# An antibody Fv against an InsJ-like helix-turn-helix protein

The surface this binder covers is built from helices and connecting loops, where acidic and basic side chains lie among polar and hydrophobic ones. It belongs to an insertion element IS150 protein InsJ-like helix-turn-helix domain-containing protein from Actinomycetes.

Target sequence: MAKPTKKPYSFEFKARAVRRCLAGESKTDLAQELGLSTPKLLESWVRTYRNEGEEGLRPKRRGRPPRRAEGTADAPSELEKLRRENEYLAAENAYLKKLRALREQGHQ

The binder is an antibody Fv, and it starts as: VH: QVQLQQSGAELVKPGASVKLSCKASGYTFTSYFLYWVKQRPGQGLEWIGEIAPKFGITNFNEKFKSKATLTVDKSSSTAYMQLSSLTSEDSAVYYCTRARRRGYWGQGTLVTVSA VL: DIQMTQSPASLSVSVGETVTITCRASENINNDLAWYQQKQGKSPQLLVYAASKLADGVPSRFSGSGSGTQYSLKINSLQSEDFGSYYCQHTWNLPFTFGGGTKLEIK

Computed backbone of the complex, before any changes:
């Protein structure tokens, strides 16, 4: 079985491919056109976009767990997922504060 | 905190159209799909369709393709659903929701179609 | 379209009992399944996503399980606030259909 290519797919490439899938283009035809090993890769990108938004398509920044003093023996991937989600929620919260401030200015 | 604030109840005549709104706050509006869901009194949930606000791309359940039109206004972070050619079958509560693993829903808008 | 067959349609139980609600998909949905609770007059609220992951703030007496085409929501030691309607929904392929719902009533 042929090994998939190792080249990283940029955010812009994935986002453009996702847009074309959402517009109704065949995933099989699109995968062939784009030189992807399987349409399942496109399917996974679309599902990620639907579940996590466009930020899910960006390259994941590799980080270390914030602390290991708690004695957690395993779960580095779980801690990375939770930390990333926390950062995302913090960004959402900051966005809400900005949006609220703009509305209150608009109503004055 | 993520909030989806929907417009108030509508009482409309058969054959008319109505435009419902869903104002989003607490997140980057253009980064997530918005879905619309119908619930007739005492009945289950039906998925109407979706819009990707960044692209303006919509997809519909075939049942609603000729009934509903989905749009957004990015500058106000507001999604809209217009329902056309209303009949009594369209009397329902309509929800907007952001598709994400935390799943946030608007409070719903009651539409009553009455002669 | 993927059909979601949810059972039972209704269930009459007492506080403290354990219940299981099931949802069967007409094809493999690869754990892209959510469970919602809807109390009378309120919006649905997410209980479980990705088949088995609890949403934030959901009590641990709720649990989701399953894979492929067969999924379940289990509620251990029912509380009075758990009565209402429950829906599954797949988010695998368009359209994202819901199960028919389960009405959970006090016996």
């Amino acid at each position: 079985m042929a090994k998939p290519t190792k080249k990283p797919y940029s955010f812009e490439f994935k986002a453009r491919a996702v847009r074309r899938c959402l517009a109704g283009e065949s995933k099989t035809d699109l995968a062939q056109e784009l030189g992807l090993s399987t349409p399942k890769l496109l399917e996974s990108w679309v599902r990620t976009y639907r579940n996590e938004g466009e930020e899910g398509l960006r390259p994941k920044r590799r980080g270390r767990p914030p602390r290991r003093a708690e004695g957690t023996a395993d779960a580095p991937s779980e801690l990375e997922k939770l930390r990333r989600e926390n950062e995302y929620l913090a960004a959402e919260n900051a966005y809400l504060k900005k949006l609220r401030a703009l509305r209150e200015q608009g109503h004055q | 905190q993520v909030q989806l604030q929907q417009s108030g109840a509508e009482l409309v005549k058969p054959g008319a159209s109505v435009k419902l709104s869903c104002k989003a706050s607490g997140y980057t509006f253009t980064s997530y799909f918005l879905y619309w869901v119908k619930q007739r009194p005492g009945q289950g949930l039906e998925w109407i369709g979706e819009i990707a606000p960044k692209f303006g791309i919509t997809n519909f359940n075939e049942k609603f393709k000729s009934k509903a039109t989905l749009t957004v206004d990015k500058s106000s972070s507001t999604a809209y659903m217009q329902l056309s050619s209303l009949t009594s079958e369209d009397s329902a509560v309509y929800y907007c929701t952001r598709a994400r693993r935390r799943g946030y829903w608007g409070q719903g808008t009651l539409v009553t179609v009455s002669a | 379209d993927i059909q979601m067959t949810q059972s039972p349609a209704s269930l009459s139980v007492s506080v403290g009992e354990t219940v299981t609600i099931t949802c069967r998909a007409s094809e493999n949905i690869n754990n892209d399944l959510a469970w919602y609770q809807q109390k009378q007059g309120k919006s649905p609220q997410l209980l479980v996503y990705a088949a088995s992951k609890l949403a934030d703030g959901v009590p641990s007496r709720f649990s989701g399980s399953g894979s492929g085409t067969q999924y379940s929501l289990k509620i251990n030691s029912l509380q009075s606030e758990d009565f209402g309607s429950y829906y599954c929904q797949h988010t695998w392929n368009l359209p994202f259909t819901f199960g028919g719902g389960t009405k959970l009533e006090i016996k």

Every structure and every effect on binding described here is computed, and none is measured. Binder residues carry H: for the heavy chain or L: for the light chain, while target residues have no prefix. Numbering runs sequentially along each chain and follows no antibody scheme. Each variant is compared with the baseline, the best design up to that point. The first baseline is the starting design, which has no reliably modelled position on the target.

## The heavy-chain loops and CDR-L3

Once L:F96Y is introduced in CDR-L3, the Fv is predicted to bind about as well as before. The replacement adds a hydroxyl to an aromatic ring, but neither version docks reliably, so there are no contacts to compare. The baseline stands.

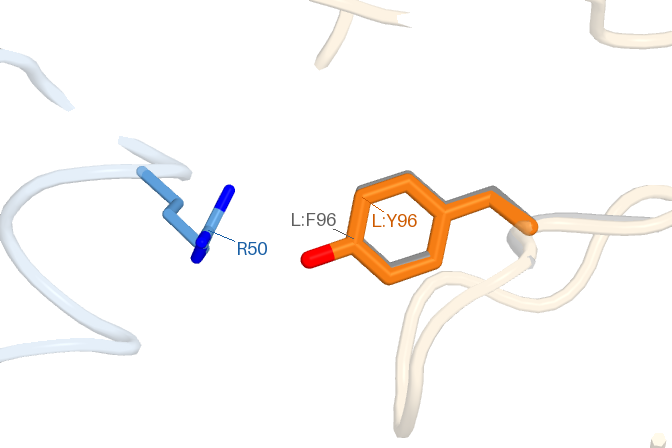
L:F96Y near target R50, with the old binder overlaid on the new pose; in the close-ups, old side chains are gray, new ones orange and target residues blue. Only one of the repeated predictions is pictured each time, with dashes for its possible hydrogen bonds; the description keeps to bonds found in a majority of the models.

H:S31T + H:Y32L, in CDR-H1, appears to have almost no effect on predicted binding. A methyl group is added at one position and a ring becomes aliphatic at the next, yet the placement stays uncertain. Neither replacement is kept.

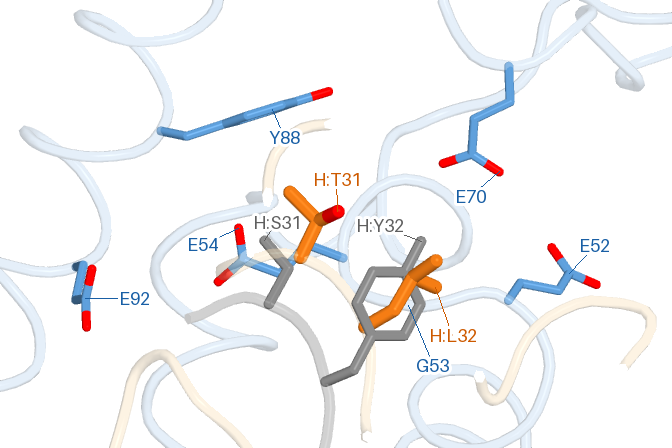
H:S31T and H:Y32L with target residues including E52, G53, E54 and E70.

The H:A52Q + H:A99W + H:R100N variant is set against the baseline, and its modelled binding is much the same. Enlarging alanines in CDR-H2 and CDR-H3 while removing a positive charge yields no definite pose. Such a tie says little about what these positions prefer, and the baseline remains.

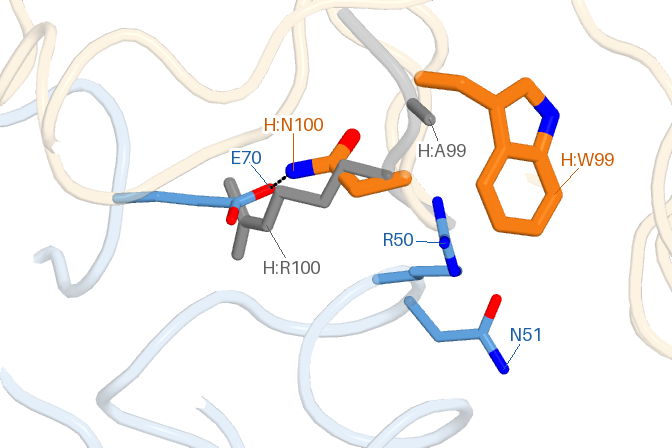
H:A99W and H:R100N near target R50, N51 and E70, with the old binder overlaid.

With H:G26D + H:R100K + L:F96T, the binder is expected to be neither tighter nor weaker. This time contacts can be read: H:K100 in CDR-H3 grazes R50, N51 and E52, while H:D26 in CDR-H1 and L:T96 make no lasting contact. So light a touch may be too little to matter, and the set is dropped.

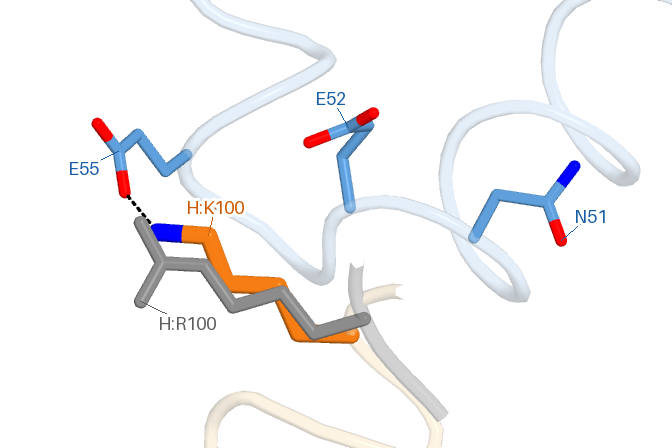
H:R100K near target N51, E52 and E55, with the old binder overlaid.

H:R101Y, in CDR-H3, appears to improve predicted binding. Where the arginine version has no settled pose, H:Y101 lies against N51 and E52 and forms a hydrogen bond with N51, backbone to backbone. That bond needs no particular side chain, so the ring probably helps by offering a flat packing surface that positions the loop. This variant becomes the baseline.

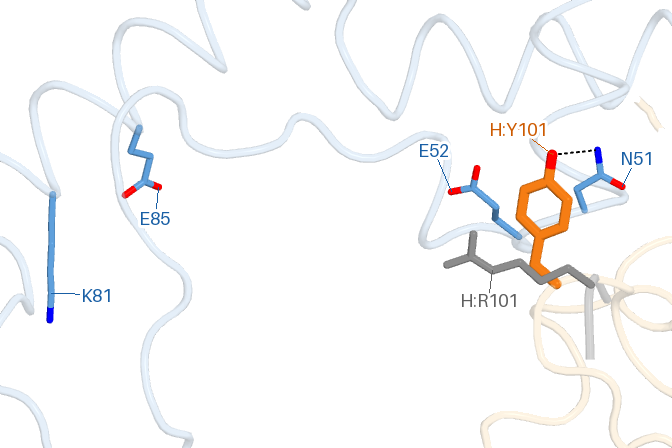
H:R101Y with target N51, E52, K81 and E85.

## CDR-H1 and CDR-H2

Against this baseline, H:Y32R + H:E50L + H:I57F is far inferior in computed binding. In the baseline, H:Y32 rests on E52 and G53, H:E50 forms a salt bridge with R50, and H:I57 covers L22 and A23. The variant has no dependable pose. Leucine cannot pair with an arginine's charge, which is one plausible cause, but three contact sites change together. All are left as they were.

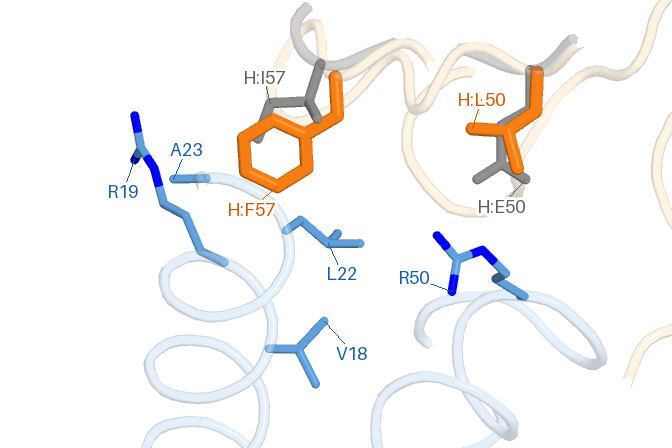
H:E50L and H:I57F overlaid on the earlier pose, near target R19, L22, A23 and R50.

Once H:F33A + H:T58S is introduced, the Fv becomes a much tighter binder in the prediction. H:F33 in CDR-H1 touches L22, Y49 and R50, whereas the alanine touches only Y49. Position H:58 in CDR-H2 has no persistent contact either way.

The pose moves, so that H:A52 meets Y49 and H:N59 hydrogen-bonds to the backbone of L22, while the H:S31 hydrogen bond to E54 and the H:F55 packing on Y49 are lost. Removing the ring may let the loops seat better, although neither replacement is tried alone. Both enter the baseline.

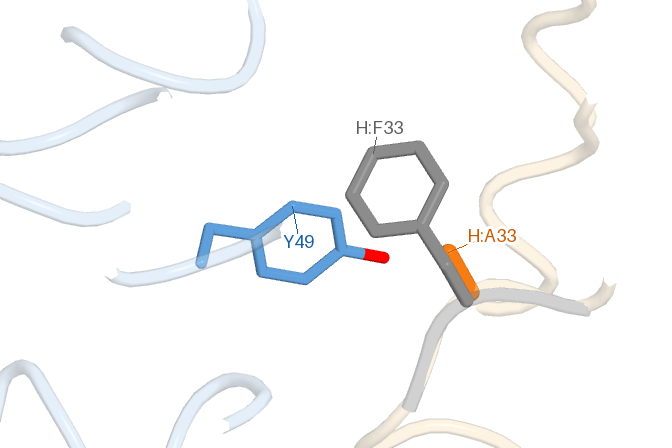
H:F33A beside target Y49, with the old binder overlaid.

## The light-chain side and the heavy-chain rim

L:Y49K + L:F96E appears to leave predicted binding about where it is. Framework position L:49 makes no stable contact before or after. L:F96 packs against R50, but the glutamate only brushes it, so opposite charges do not guarantee a salt bridge. The pose shifts, and L:W92 and L:N93 lose their hydrogen bonds to R47. The contacts do not explain why these losses cost so little. The baseline is unchanged.

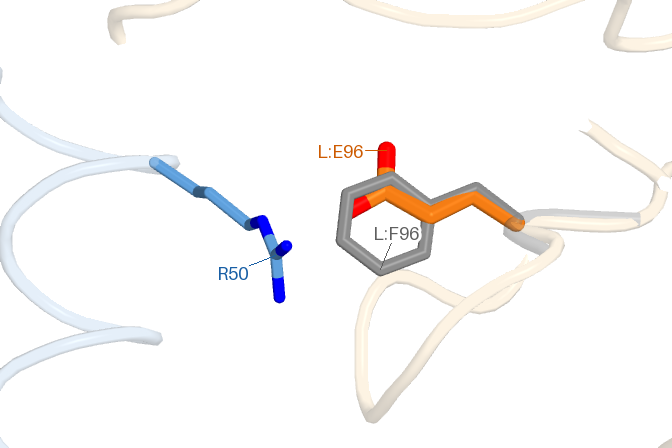
L:F96E beside target R50, with the old binder overlaid.

When H:Y32K + L:L94T is compared with the baseline, its modelled binding is far poorer. H:Y32 lies against E52, G53 and E70 and hydrogen-bonds to E70, while L:L94 in CDR-L3 leans on R50. The variant loses any reliable placement and is discarded. Lysine might seem suited to the glutamates, but like the earlier arginine it lacks tyrosine's flat ring. The smaller, more polar threonine could equally be responsible.

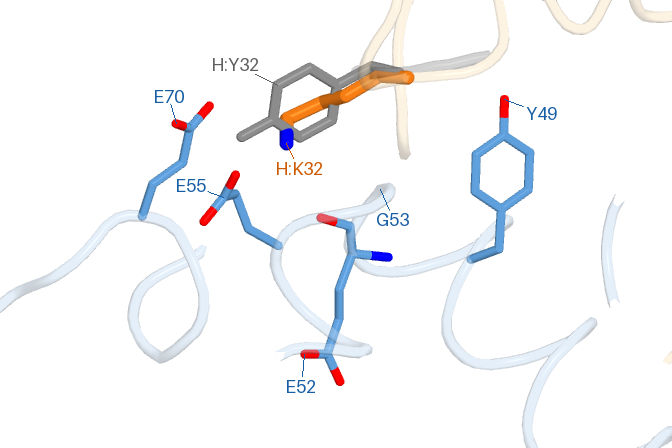
H:Y32K overlaid on the earlier pose, near target residues including E52, G53 and E70.

With H:S31F + H:I57L + L:D32S, the binder is predicted to become much weaker. H:F31 retains the serine's main-chain hydrogen bond with E54 and adds packing there. H:L57 reaches R19 as well as L22 and A23. In CDR-L1, L:S32 loses the aspartate's faint contact with R47 and N51. The pose shifts, but these contacts do not account for so large a drop. More contact is not necessarily a better fit, and nothing is kept.

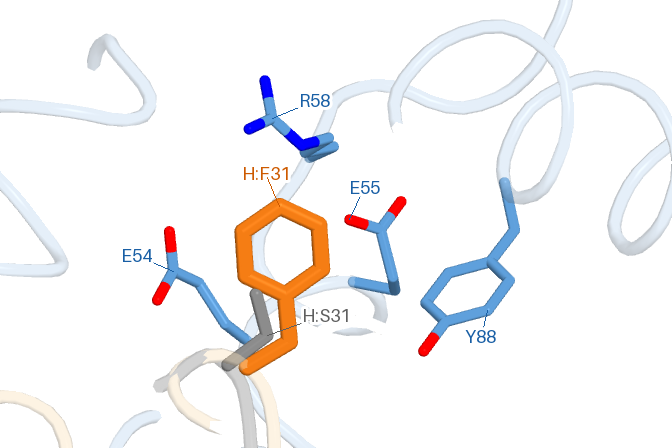
H:S31F near target E54, E55, R58 and Y88, with the old binder overlaid.

H:F55Y + H:R102K + L:Y49T appears to impair computed binding. Either ring at H:55 in CDR-H2 packs against R19, and L:49 still has no steady partner. In CDR-H3, H:R102 forms a salt bridge with E70 that the lysine does not reproduce, perhaps because it is shorter and has fewer hydrogen-bond donors. The pose also shifts, costing L:T91 its hydrogen bond to N51. Either loss may contribute, and the baseline stays.

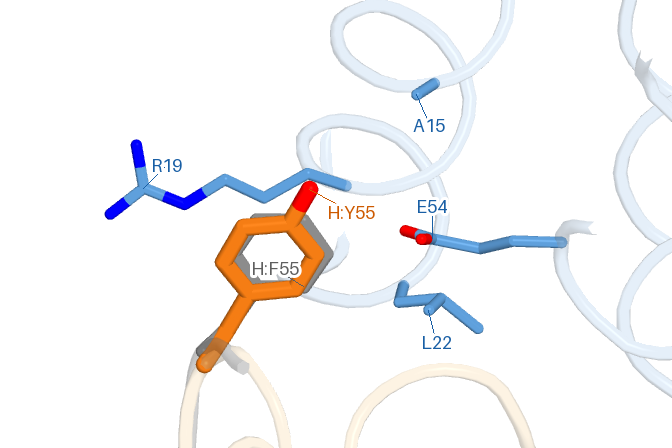
H:F55Y with target A15, R19, L22 and E54.

## CDR-H3 and its neighbouring loops

The H:A99S variant is set against the baseline, and its predicted binding is inferior. The alanine only skims R50. In a shifted pose, the serine skims Y49, R50, N51 and G53 without forming a hydrogen bond to them. An unpartnered hydroxyl may be a burden in this setting, though such faint contacts offer no firm explanation. The baseline keeps its alanine.

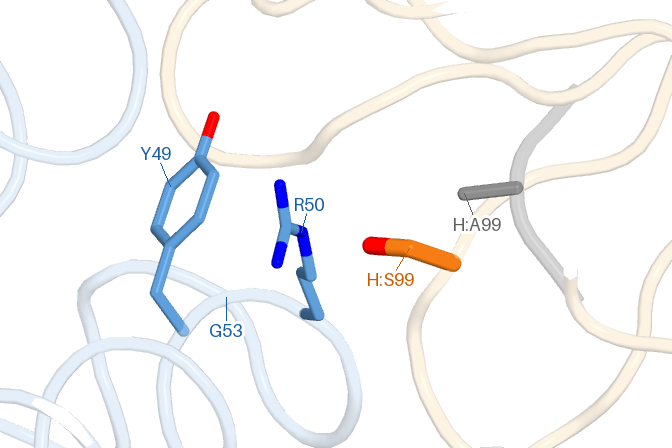
H:A99S with target Y49, R50 and G53.

Once H:K54R + H:R98K + L:L94Y is introduced, the Fv is expected to bind far more weakly. The baseline has salt bridges from H:K54 in CDR-H2 to E54 and from H:R98 in CDR-H3 to E70, along with L:L94 against R50. The variant cannot be placed with confidence and is set aside. Both charges survive, so the difficulty probably lies in the geometry of the basic side chains or the bulk of the tyrosine.

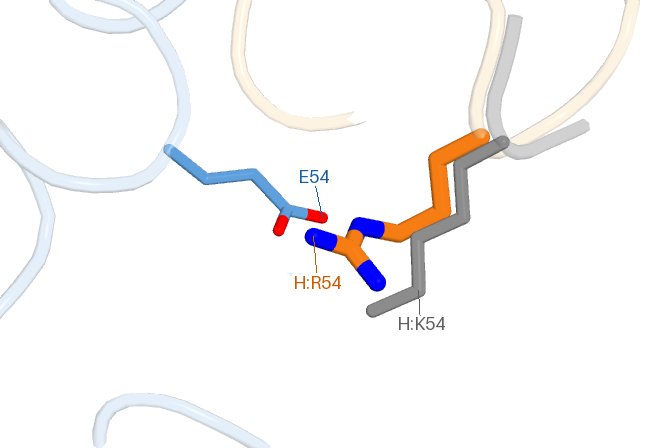
H:K54R overlaid on the earlier pose, beside target E54.

H:R102M + L:Y49W + L:L94E appears to impair predicted binding severely. Methionine cannot make the salt bridge to E70, glutamate replaces the nonpolar surface that L:L94 presents to R50, and tryptophan enlarges a framework position with no steady contact. No trustworthy pose remains, and the set is rejected. All three replacements of L:L94 accompany large losses, but each comes with other changes.

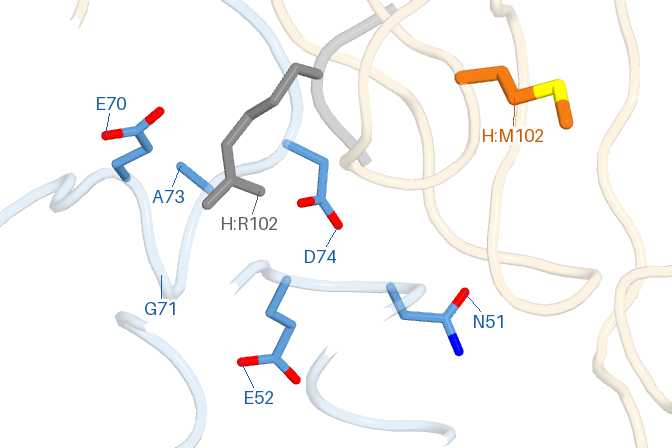
H:R102M overlaid on the earlier pose, near target residues including N51, E52 and E70.

Compared with the baseline, H:A99S + H:R100W + L:T91S shows superior modelled binding. H:S99 now packs against E52, where the alanine only grazes R50. H:W100 takes over the arginine's packing on N51, and L:S91 in CDR-L3 preserves the threonine's hydrogen bond to N51. The pose adjusts, and the backbone of H:A33 gains a hydrogen bond to Y49.

Since H:A99S alone is unfavorable, the benefit seems to depend on one or both of its companions. A broad tryptophan ring may seat the loop differently, but its contribution is not isolated. All three replacements join the baseline.

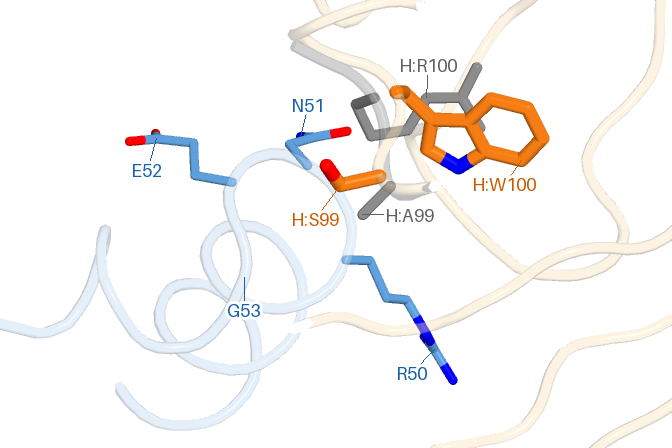
H:A99S and H:R100W near target R50, N51, E52 and G53, with the old binder overlaid.

## The first and second CDRs with the light-chain edge

With H:A52D + L:D32T, the Fv becomes a far weaker binder by prediction. H:A52 simply packs against Y49. The aspartate hydrogen-bonds to Y49, touches L22 and R19, and forms a salt bridge with R19, while L:T32 loses the slight contact with R47 and N51.

In the shifted pose, H:S31 gains packing and a hydrogen bond with E54. However, H:K54 comes close to the like-charged R19, and the backbone bond from H:A33 to Y49 disappears. These costs, with that of burying a charge, may outweigh the new bonds. The pair is not adopted.

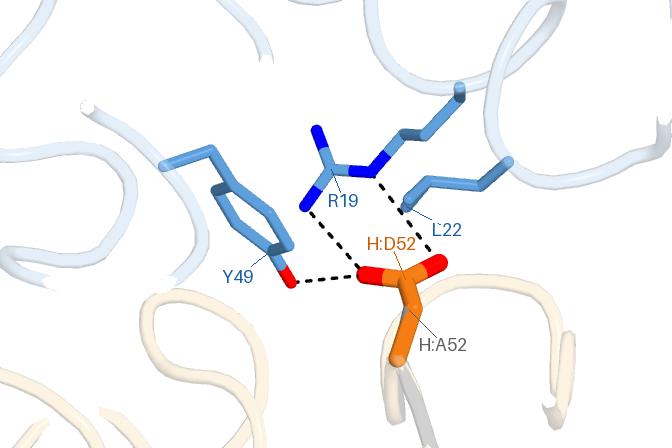
H:A52D near target R19, L22 and Y49, with the old binder overlaid.

H:Y27R + H:Y35K + L:W92Y appears to weaken computed binding greatly. In CDR-H1, position H:27 trades a glancing contact with E70 for one with E85. H:K35 keeps the tyrosine's hydrogen bond to the R50 backbone but loses its packing and puts a positive charge near that arginine. L:Y92 in CDR-L3 still lies against R47, without the tryptophan's backbone hydrogen bond.

As the pose moves, L:D32 gains a salt bridge with R47, but L:N93 loses its bond to R47 and H:Y101 leaves E52. The damage seems spread across the central contacts, and the baseline holds.

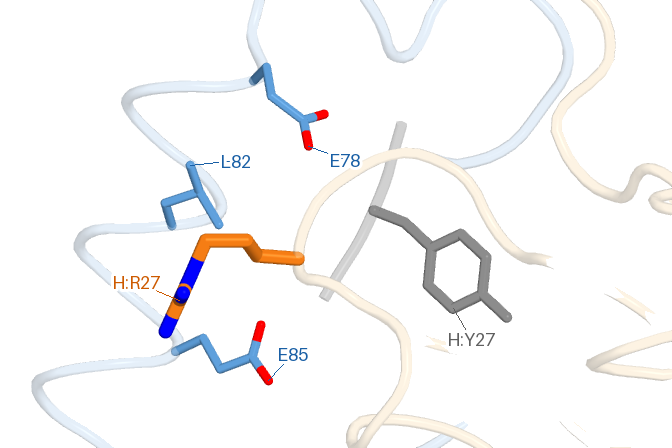
H:Y27R near target E78, L82 and E85, with the old binder overlaid.

## The whole interface

The best design carries H:F33A + H:T58S + H:A99S + H:R100W + H:R101Y + L:T91S. It has a confidently modelled interface and is predicted to bind far better than the starting design.

Its sequence is: VH: QVQLQQSGAELVKPGASVKLSCKASGYTFTSYALYWVKQRPGQGLEWIGEIAPKFGISNFNEKFKSKATLTVDKSSSTAYMQLSSLTSEDSAVYYCTRSWYRGYWGQGTLVTVSA VL: DIQMTQSPASLSVSVGETVTITCRASENINNDLAWYQQKQGKSPQLLVYAASKLADGVPSRFSGSGSGTQYSLKINSLQSEDFGSYYCQHSWNLPFTFGGGTKLEIK

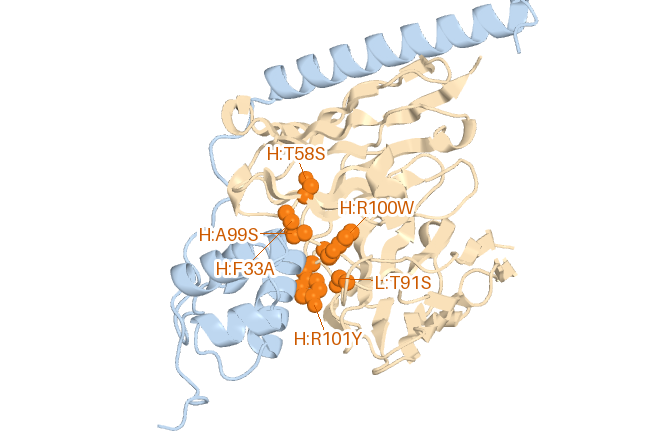
The final complex, with the target pale blue, the binder pale orange and side chains that differ from the start shown as orange spheres.

The predictions favor a binder centred on the target stretch from R47 to E54. N51 and E52 suit aromatic cover from H:W100 and H:Y101, with only the tyrosine's benefit shown on its own, and L:S91 supplies a hydroxyl for N51. R50 takes an acidic partner, H:E50, surrounded by packing from H:Y35, L:L94 and L:F96, though the last tolerates replacement. Y49 sits against small residues, H:A33 and H:A52.

Around this centre, H:Y32 offers a ring to E52 and G53 and a hydroxyl to E70, H:K54 pairs with E54, and L:W92 and L:N93 hold R47. H:F55 and H:I57 provide hydrophobic cover for R19, L22 and A23. Heavy-chain framework contacts with Y88, Y95 and L99 also appear, but no variant tests them.

The predictions argue against putting charges at H:32, H:35 or H:52, replacing L:L94, and disturbing the residues that form salt bridges, including H:R98 and H:R102, which reach E70 in an earlier baseline. These cautions come from combined replacements, so each is tentative. Overall, the models favor small side chains near Y49 and aromatic ones over N51 and E52, with existing charge pairs left intact.